The starting design is a 63-residue minibinder that lays its first helix across helices and loops of its target, a response regulator receiver protein from Pantoea.

Target sequence: MSAKIWLVDDDTPLRESIAFLLKTLGYEVVDFAELGGFEACTPEPEAEPFSGCLLLDVPLADFNGPGWLEENKQRHPLLPVIIMDDHDIPEAYRQDAFAAFTKPLDVEQLLESIKQAMAESARRVEGWRSG

Starting design: MTEEERQEVIKQLKEILQQQIIVLAKIKRTSKKEKEKRKKLKERYKELYKKFKERQDIYIKNN

In silico complex, binder last:
Amino acid sequence: MSAKIWLVDDDTPLRESIAFLLKTLGYEVVDFAELGGFEACTPEPEAEPFSGCLLLDVPLADFNGPGWLEENKQRHPLLPVIIMDDHDIPEAYRQDAFAAFTKPLDVEQLLESIKQAMAESARRVEGWRSG
Amino acid sequence: MTEEERQEVIKQLKEILQQQIIVLAKIKRTSKKEKEKRKKLKERYKELYKKFKERQDIYIKNN
Repeated sequence: MSAKIWLVDDDTPLRESIAFLLKTLGYEVVDFAELGGFEACTPEPEAEPFSGCLLLDVPLADFNGPGWLEENKQRHPLLPVIIMDDHDIPEAYRQDAFAAFTKPLDVEQLLESIKQAMAESARRVEGWRSG
Repeated sequence: MTEEERQEVIKQLKEILQQQIIVLAKIKRTSKKEKEKRKKLKERYKELYKKFKERQDIYIKNN
């Protein structure tokens, strides 16, 4: 199974709680304290691009804003991004993120967005395989 | 475990996570306010020190 939830969040107790809930719901979760950990992951040669969704809980020391989202969209075209921020979400984020939330998060709203992102990733996978 | 038991655990996990998120937001807000207060106090201290140093230099020059 190739689809995963990729979680980046530098608050360790919160990150662990989110990952545990998602795993309990049946998702495969890989989590990182820093964006660099996610960036170090690459698909194996001849493997499909990464699919599922990326949960990005900003601010992060190594996240530089909308430019990163644009570059990540090119690197991982089958991987919708859900971004979560302390402040009002800039319109620029919405061009390259699947969804954006202002903290504090509503857990039910986040879970629904994850379902939608996973479904969108599956549609992208089918398009990629057909093309 | 029964599906009913599983759903109850999921419900409790959601509730606990939601409370953690709320508590964290309160902690971050308090810490931000404290950081701003500390910054203002440091600036006030710098201003007072600068004025003191200027007055001390005048006093030494005149005595």

Binder I10, L13 and L17 meet a largely nonpolar surface that includes target I18, F20, L21, L25 and V107. Binder K14 forms a salt bridge with target E108, while binder Q18, I21 and A25 lie along the target stretch from P104 to V107.

All structures and outcomes here are computed; none of these binders has been made or assayed. Each step makes one change to the incumbent, the best binder so far, and is judged against it.

## Step 1: L17E

Binder L17, in the first helix, rests against target I18 and V107. What would you expect L17E to do to the strength of binding, if anything?

Probably weaken it, and greatly, by prediction. The variant finds no reliable placement, likely because a charged carboxylate is costly to bury among nonpolar side chains. Leucine stays.

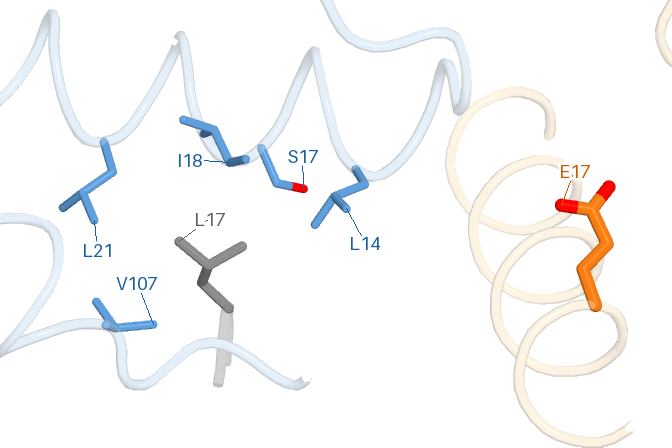
L17E laid onto the earlier pose, with the old side chain gray, the new one orange and target residues, including I18 and V107, blue. Only one of the repeated predictions is pictured each time, with dashes for its possible hydrogen bonds; a bond that most other predictions lack is treated as absent in the text.

## Step 2: Q20W

Binder Q20, in the first helix, hydrogen-bonds to target S17. Can you tell whether binding gets worse or better with Q20W?

Worse, the prediction says, so glutamine remains. No dependable pose emerges. The bulky indole may be unable to fit here or to reproduce the amide's hydrogen bond.

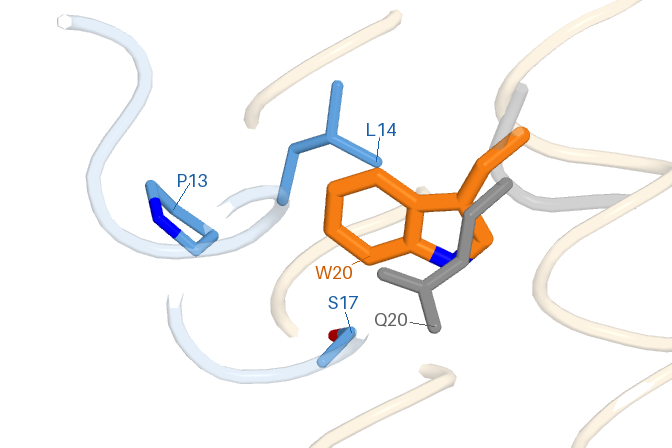
Q20W beside target P13, L14 and S17.

## Step 3: Q18N

Binder Q18 reaches from the first helix to hydrogen-bond with the backbone of target L105 and V107, and also leans on V107. How would you rate Q18N for binding?

Harmful, as modelled, and it is dropped. The binder's placement becomes uncertain. Asparagine keeps the amide but is one carbon shorter, so it may fall short of the target backbone.

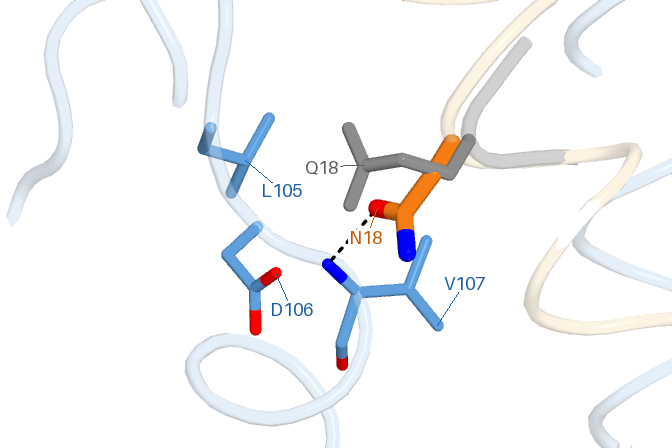
Q18N beside target L105, D106 and V107.

## Step 4: I10L

Binder I10, early in the first helix, touches target T24 and L25. Hypothetically, would I10L make this design worse at binding or better?

Worse, by computation, so isoleucine stays. There is no trustworthy pose to explain why. The two residues are equal in size, which suggests that the position of the branch matters.

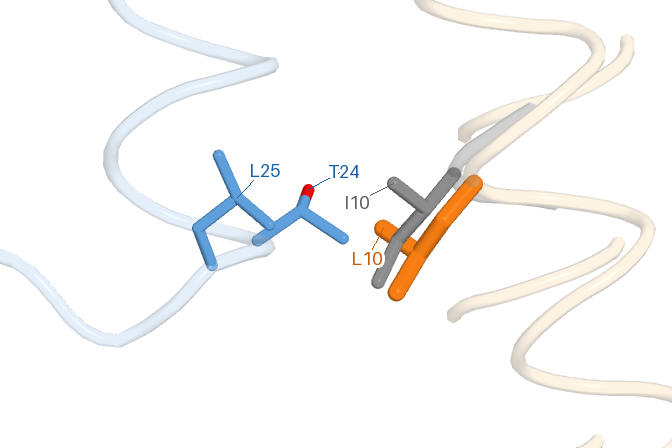
I10L near target T24 and L25.

## Step 5: L17V

Binder L17 still sits against target I18 and V107. What, if anything, would you expect L17V to do to binding?

Probably strengthen it, according to the model, and L17V enters the incumbent. Valine keeps both contacts and adds target S17. Binder Q20 gains a hydrogen bond to the backbone of target P13, and binder Q20 and I21 both reach target L14, though binder L13 leaves target T24. A smaller nonpolar residue may let the helix settle closer.

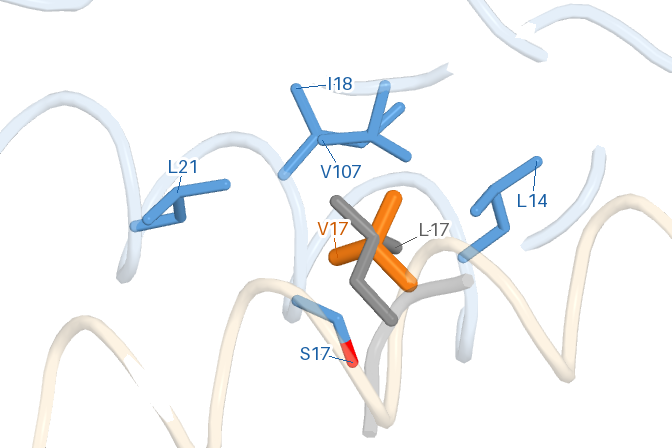
L17V among target S17, I18 and V107.

## Step 6: L13M

Binder L13, in the first helix, now lies against target F20 and L21. Does binding get worse or better with L13M?

Worse, as predicted, and leucine is kept. Methionine touches target L21 and T24 but not F20. Binder V17 also loses target I18, and binder Q20 loses target L14. Giving up the aromatic ring of target F20 is a plausible cost.

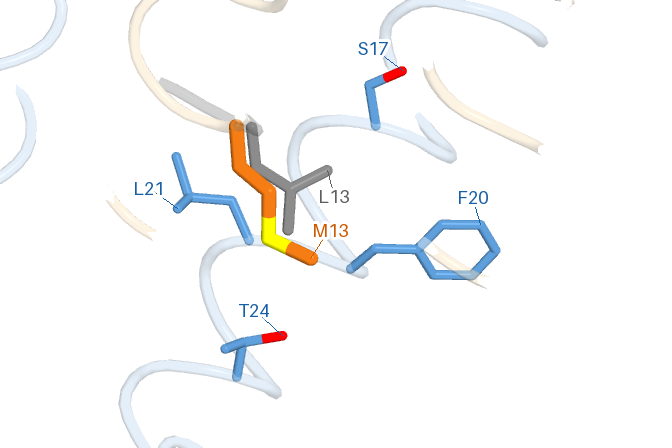
L13M near target F20, L21 and T24.

## Step 7: Y49F

Binder Y49, in the second helix, has no consistent contact with the target in this incumbent. How would you rate Y49F?

Neutral, most likely: predicted binding is about the same, and the incumbent stands. Phenylalanine makes no lasting contact either, so the lost hydroxyl seems to matter little at this stage.

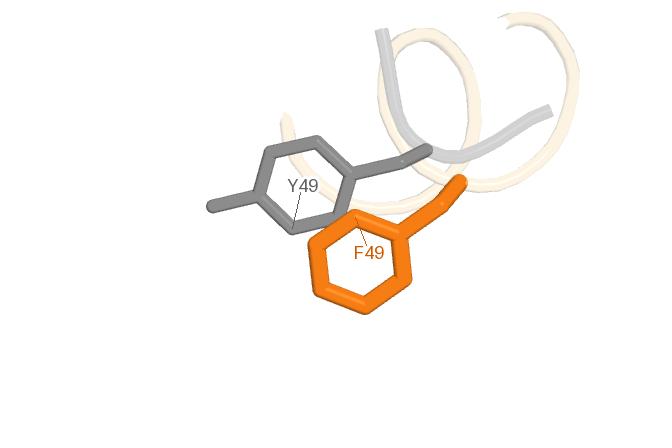
Y49F with the old binder laid onto the new pose and no target residue close enough to draw.

## Step 8: A25R

Binder A25, late in the first helix, touches P104 in a target loop. Would A25R make the design worse at binding or better?

Much worse, in the prediction, and it is discarded. No convincing bound arrangement appears. Arginine's positive charge may be unwelcome near target K103, which already has binder K28 close by.

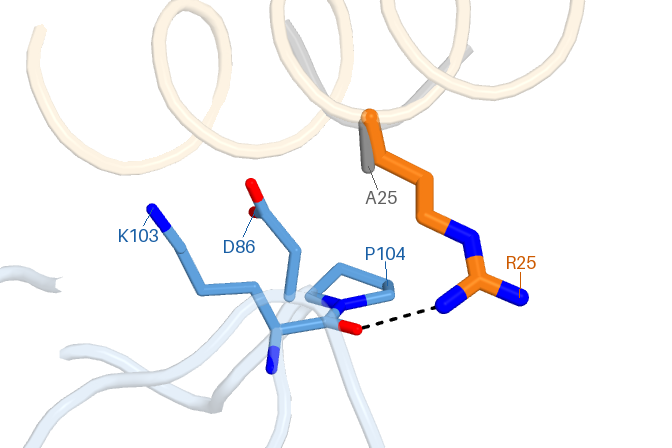
A25R beside target D86, K103 and P104.

## Step 9: V17I

Binder V17 nestles against target S17, I18 and V107. What would you expect V17I to do to binding strength?

Probably weaken it, going by the model, so valine stays. Isoleucine keeps those contacts, and both it and binder I10 gain target L21, so the contacts alone do not explain the decline. With leucine also trailing valine, the site seems to prefer the smaller side chain.

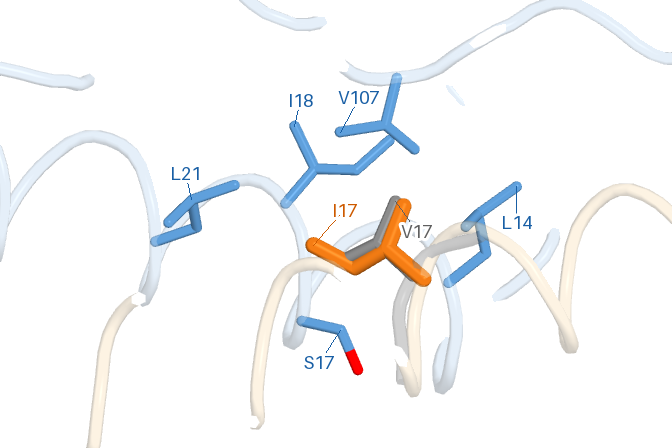
V17I among target S17, I18, L21 and V107.

## Step 10: L24M

Binder L24, in the first helix, meets target D11 and L14. Can you tell whether binding gets worse or better with L24M?

Worse, as computed, and the change is left behind. Methionine only grazes target D11 and no longer meets target L14. Its flexible, unbranched chain probably fills this spot less well.

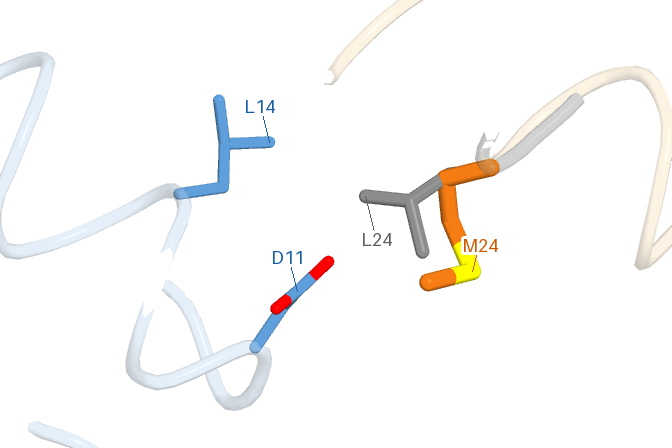
L24M near target D11 and L14.

## Step 11: R6F

Binder R6, near the start of the first helix, hydrogen-bonds to the backbone of target T24. How would you rate R6F?

Harmful, by prediction, so arginine remains. Phenylalanine rests on target T24, as binder L13 now does, and binder V17 reaches target L21. These additions apparently fail to repay the lost hydrogen bond.

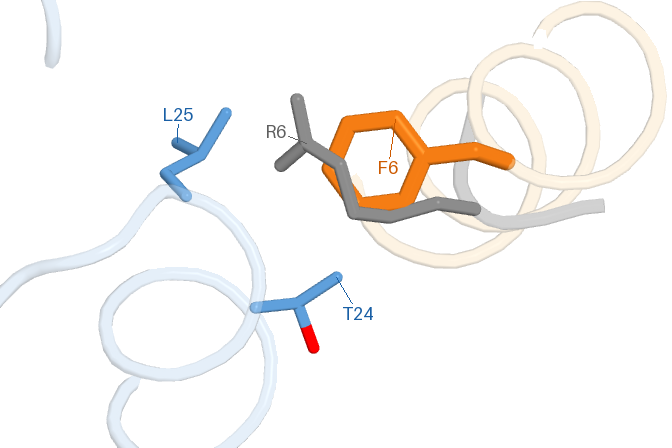
R6F beside target T24 and L25.

## Step 12: K11R

Binder K11 is in the first helix but has no regular partner on the target. Hypothetically, would K11R make binding worse or better?

Neither: modelled binding is roughly level, and lysine is retained. Arginine also finds no steady partner, and keeping the same charge here presumably disturbs little.

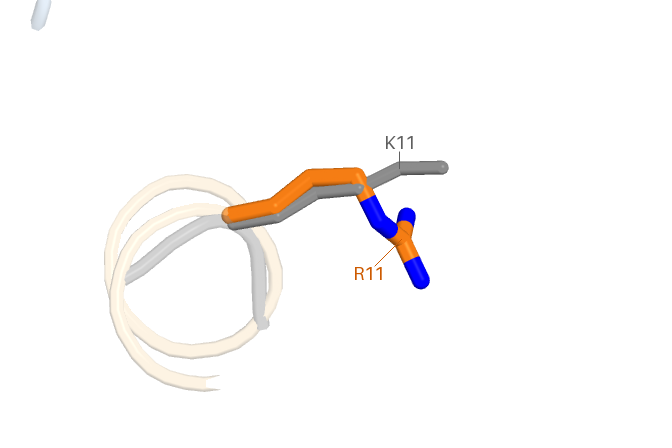
K11R, with no target residue near enough to be shown.

## Step 13: Q20D

Binder Q20 now hydrogen-bonds to target S17 and the backbone of target P13, and touches target L14. What would you expect Q20D to do to binding?

Probably weaken it, by a large predicted margin, so glutamine stays. Aspartate still touches target L14 but makes neither hydrogen bond and sits near target D11. Binder K28 also loses a salt bridge with target D86. Repulsion between the neighboring aspartates likely compounds the lost bonds.

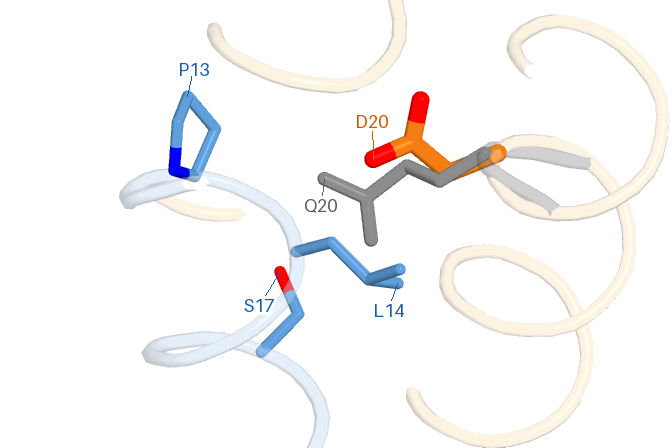
Q20D near target P13, L14 and S17.

## Step 14: Q18L

Binder Q18 still bonds to the backbone of target L105 and V107 while resting against V107. Does binding get worse or better with Q18L?

Far worse, the model indicates, and the incumbent holds. The variant has no well-defined pose. Leucine's side chain cannot form hydrogen bonds, so it may cover the target's backbone groups without satisfying them.

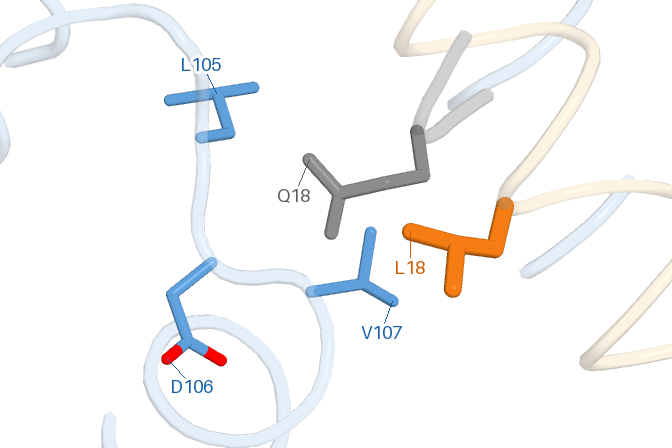
Q18L facing target L105, D106 and V107.

## Step 15: Q18S

Q18S puts a small hydroxyl-bearing residue in place of the same glutamine, the partner of target L105 and V107. How would you rate it?

Harmful, as computed, and it is not kept. Serine just brushes target V107, without the backbone bonds. Binder I21 gains target K103, while binder A25 loses target P104. Taken with asparagine and leucine, this suggests that the position needs both reach and polarity.

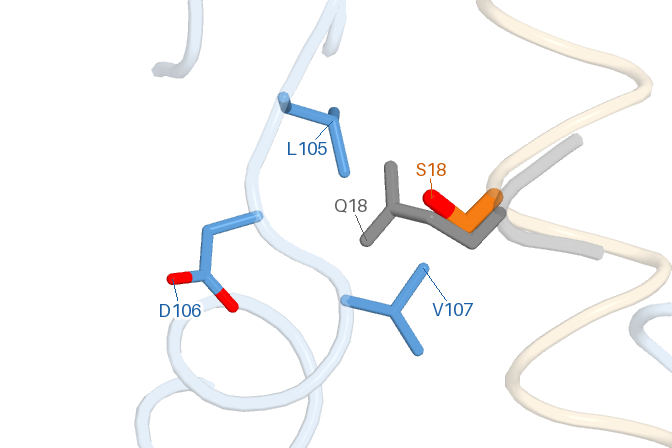
Q18S near target L105, D106 and V107.

## Step 16: A25L

Binder A25 offers only a methyl group to target P104. Would A25L make this design worse at binding or better?

Better, by prediction, and A25L joins L17V in the incumbent. Leucine spans target D86, K103 and P104. Binder I21 shifts from target P104 to K103, binder L24 loses target L14, and binder K28 loses its close fit against target D86 but keeps the salt bridge. Leucine probably fills space by these loops without bringing arginine's charge.

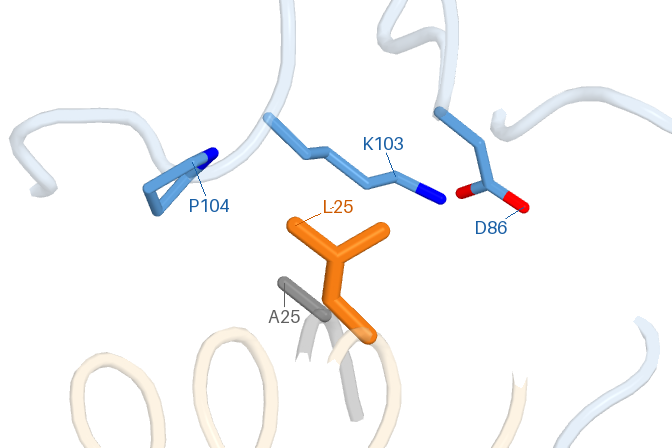
A25L beside target D86, K103 and P104.

## Step 17: L24F

Binder L24 now touches only target D11. What, if anything, would you expect L24F to do to binding?

Probably weaken it, and sharply in the model, so leucine remains. The ring meets target D11, P13 and L14, binder I21 regains target P104, and binder K26 forms salt bridges with target D9 and D10. However, binder Q20 loses its bond to target P13, binder I21 leaves target L14, and binder K28 loses its bridge to target D86. The bulky ring may push the helix out of its preferred seat.

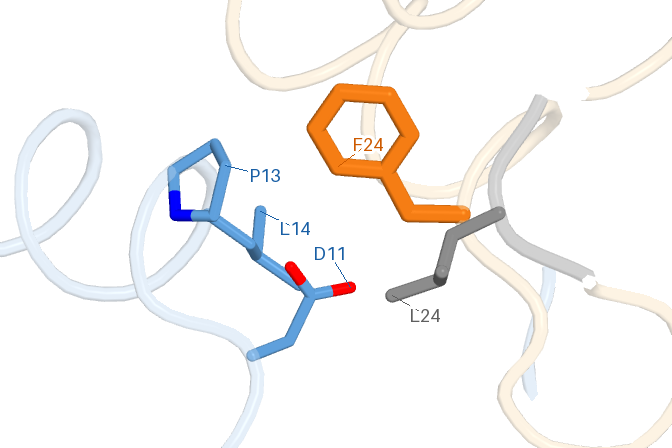
L24F near target D11, P13 and L14.

## Step 18: L13M

With A25L now in place, binder L13 still contacts target F20 and L21. Does binding get worse or better with L13M in this setting?

Worse again, by computation, and it is dropped. Methionine once more trades target F20 for T24. Binder V17 loses target I18, and binder Q20 loses target P13 and L14. New contacts from binder R38, K42 and Y45 to target D11, P13 and S17, respectively, apparently do not compensate.

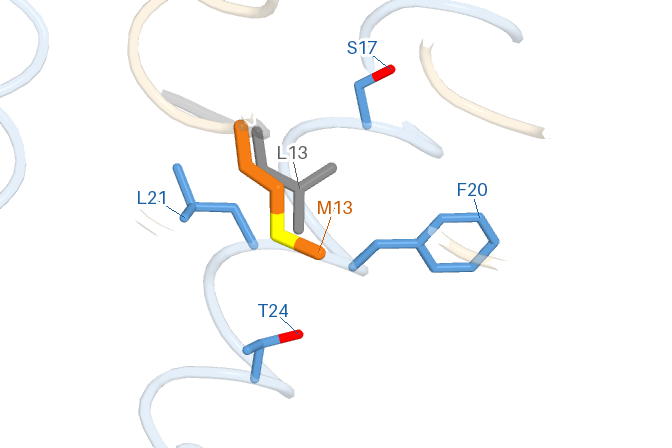
L13M beside target S17, F20, L21 and T24.

## Step 19: L13F

L13F places an aromatic ring where the binder's leucine meets target F20 and L21. How would you rate it for binding?

Beneficial, with a large predicted gain, and it is carried forward. Phenylalanine keeps target F20 and exchanges target L21 for T24. Binder R29 gains a hydrogen bond to the backbone of target D86, and binder Y45 touches and hydrogen-bonds to target D11. Binder V17 and Q20 lose the same contacts as with methionine in step 18, so those losses cannot explain the difference. Contact between the new ring and target F20 may be what counts.

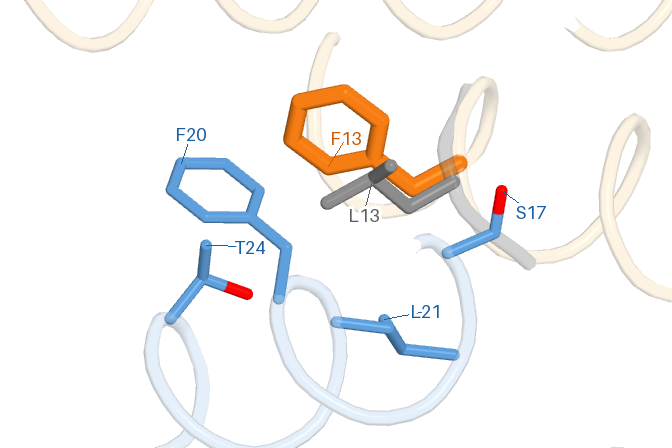
L13F beside target S17, F20, L21 and T24.

## What this target wants

The best design carries L13F+L17V+A25L and is predicted to bind far better than the start, with a confidently modelled interface.

Final design: MTEEERQEVIKQFKEIVQQQIIVLLKIKRTSKKEKEKRKKLKERYKELYKKFKERQDIYIKNN

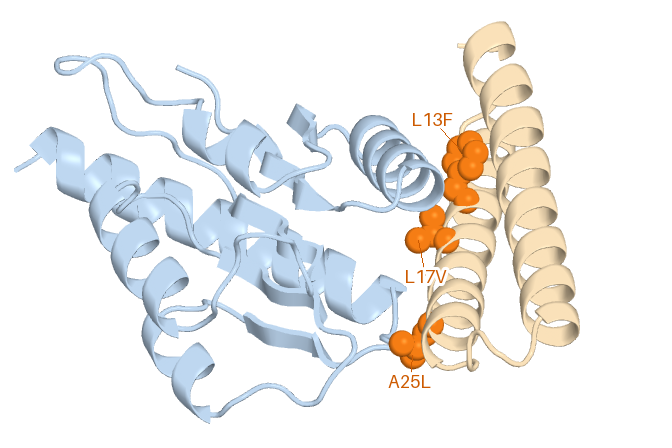
The whole final complex, with the target pale blue, the binder pale orange and the side chains of L13F+L17V+A25L as orange spheres.

The predictions favor a first helix with nonpolar side chains of the right shape: isoleucine at 10 against target T24 and L25, an aromatic ring at 13 against target F20, a small valine at 17, and leucines at 24 and 25 against the target's loops.

They also favor keeping the polar anchors: binder R6 for the backbone of target T24, binder Q18 for the backbone of target L105 and V107, and binder Q20 for target S17. Binder K14 and K28 form salt bridges with target E108 and D86, though neither is varied here. In the final model, the binder's second helix contributes Y45, Y49, F52, Q56, Y59 and I60 along the target surface from D11 to T24. Its preferences remain open, since only Y49 is varied, at a stage when it lacks a steady contact.

The predictions argue against negative charge at binder positions 17 and 20, arginine at 25, large rings at 6, 20 and 24, methionine at 13 and 24, and a shorter or nonpolar residue at 18. They favor a close fit with the anchors intact over simply adding contacts.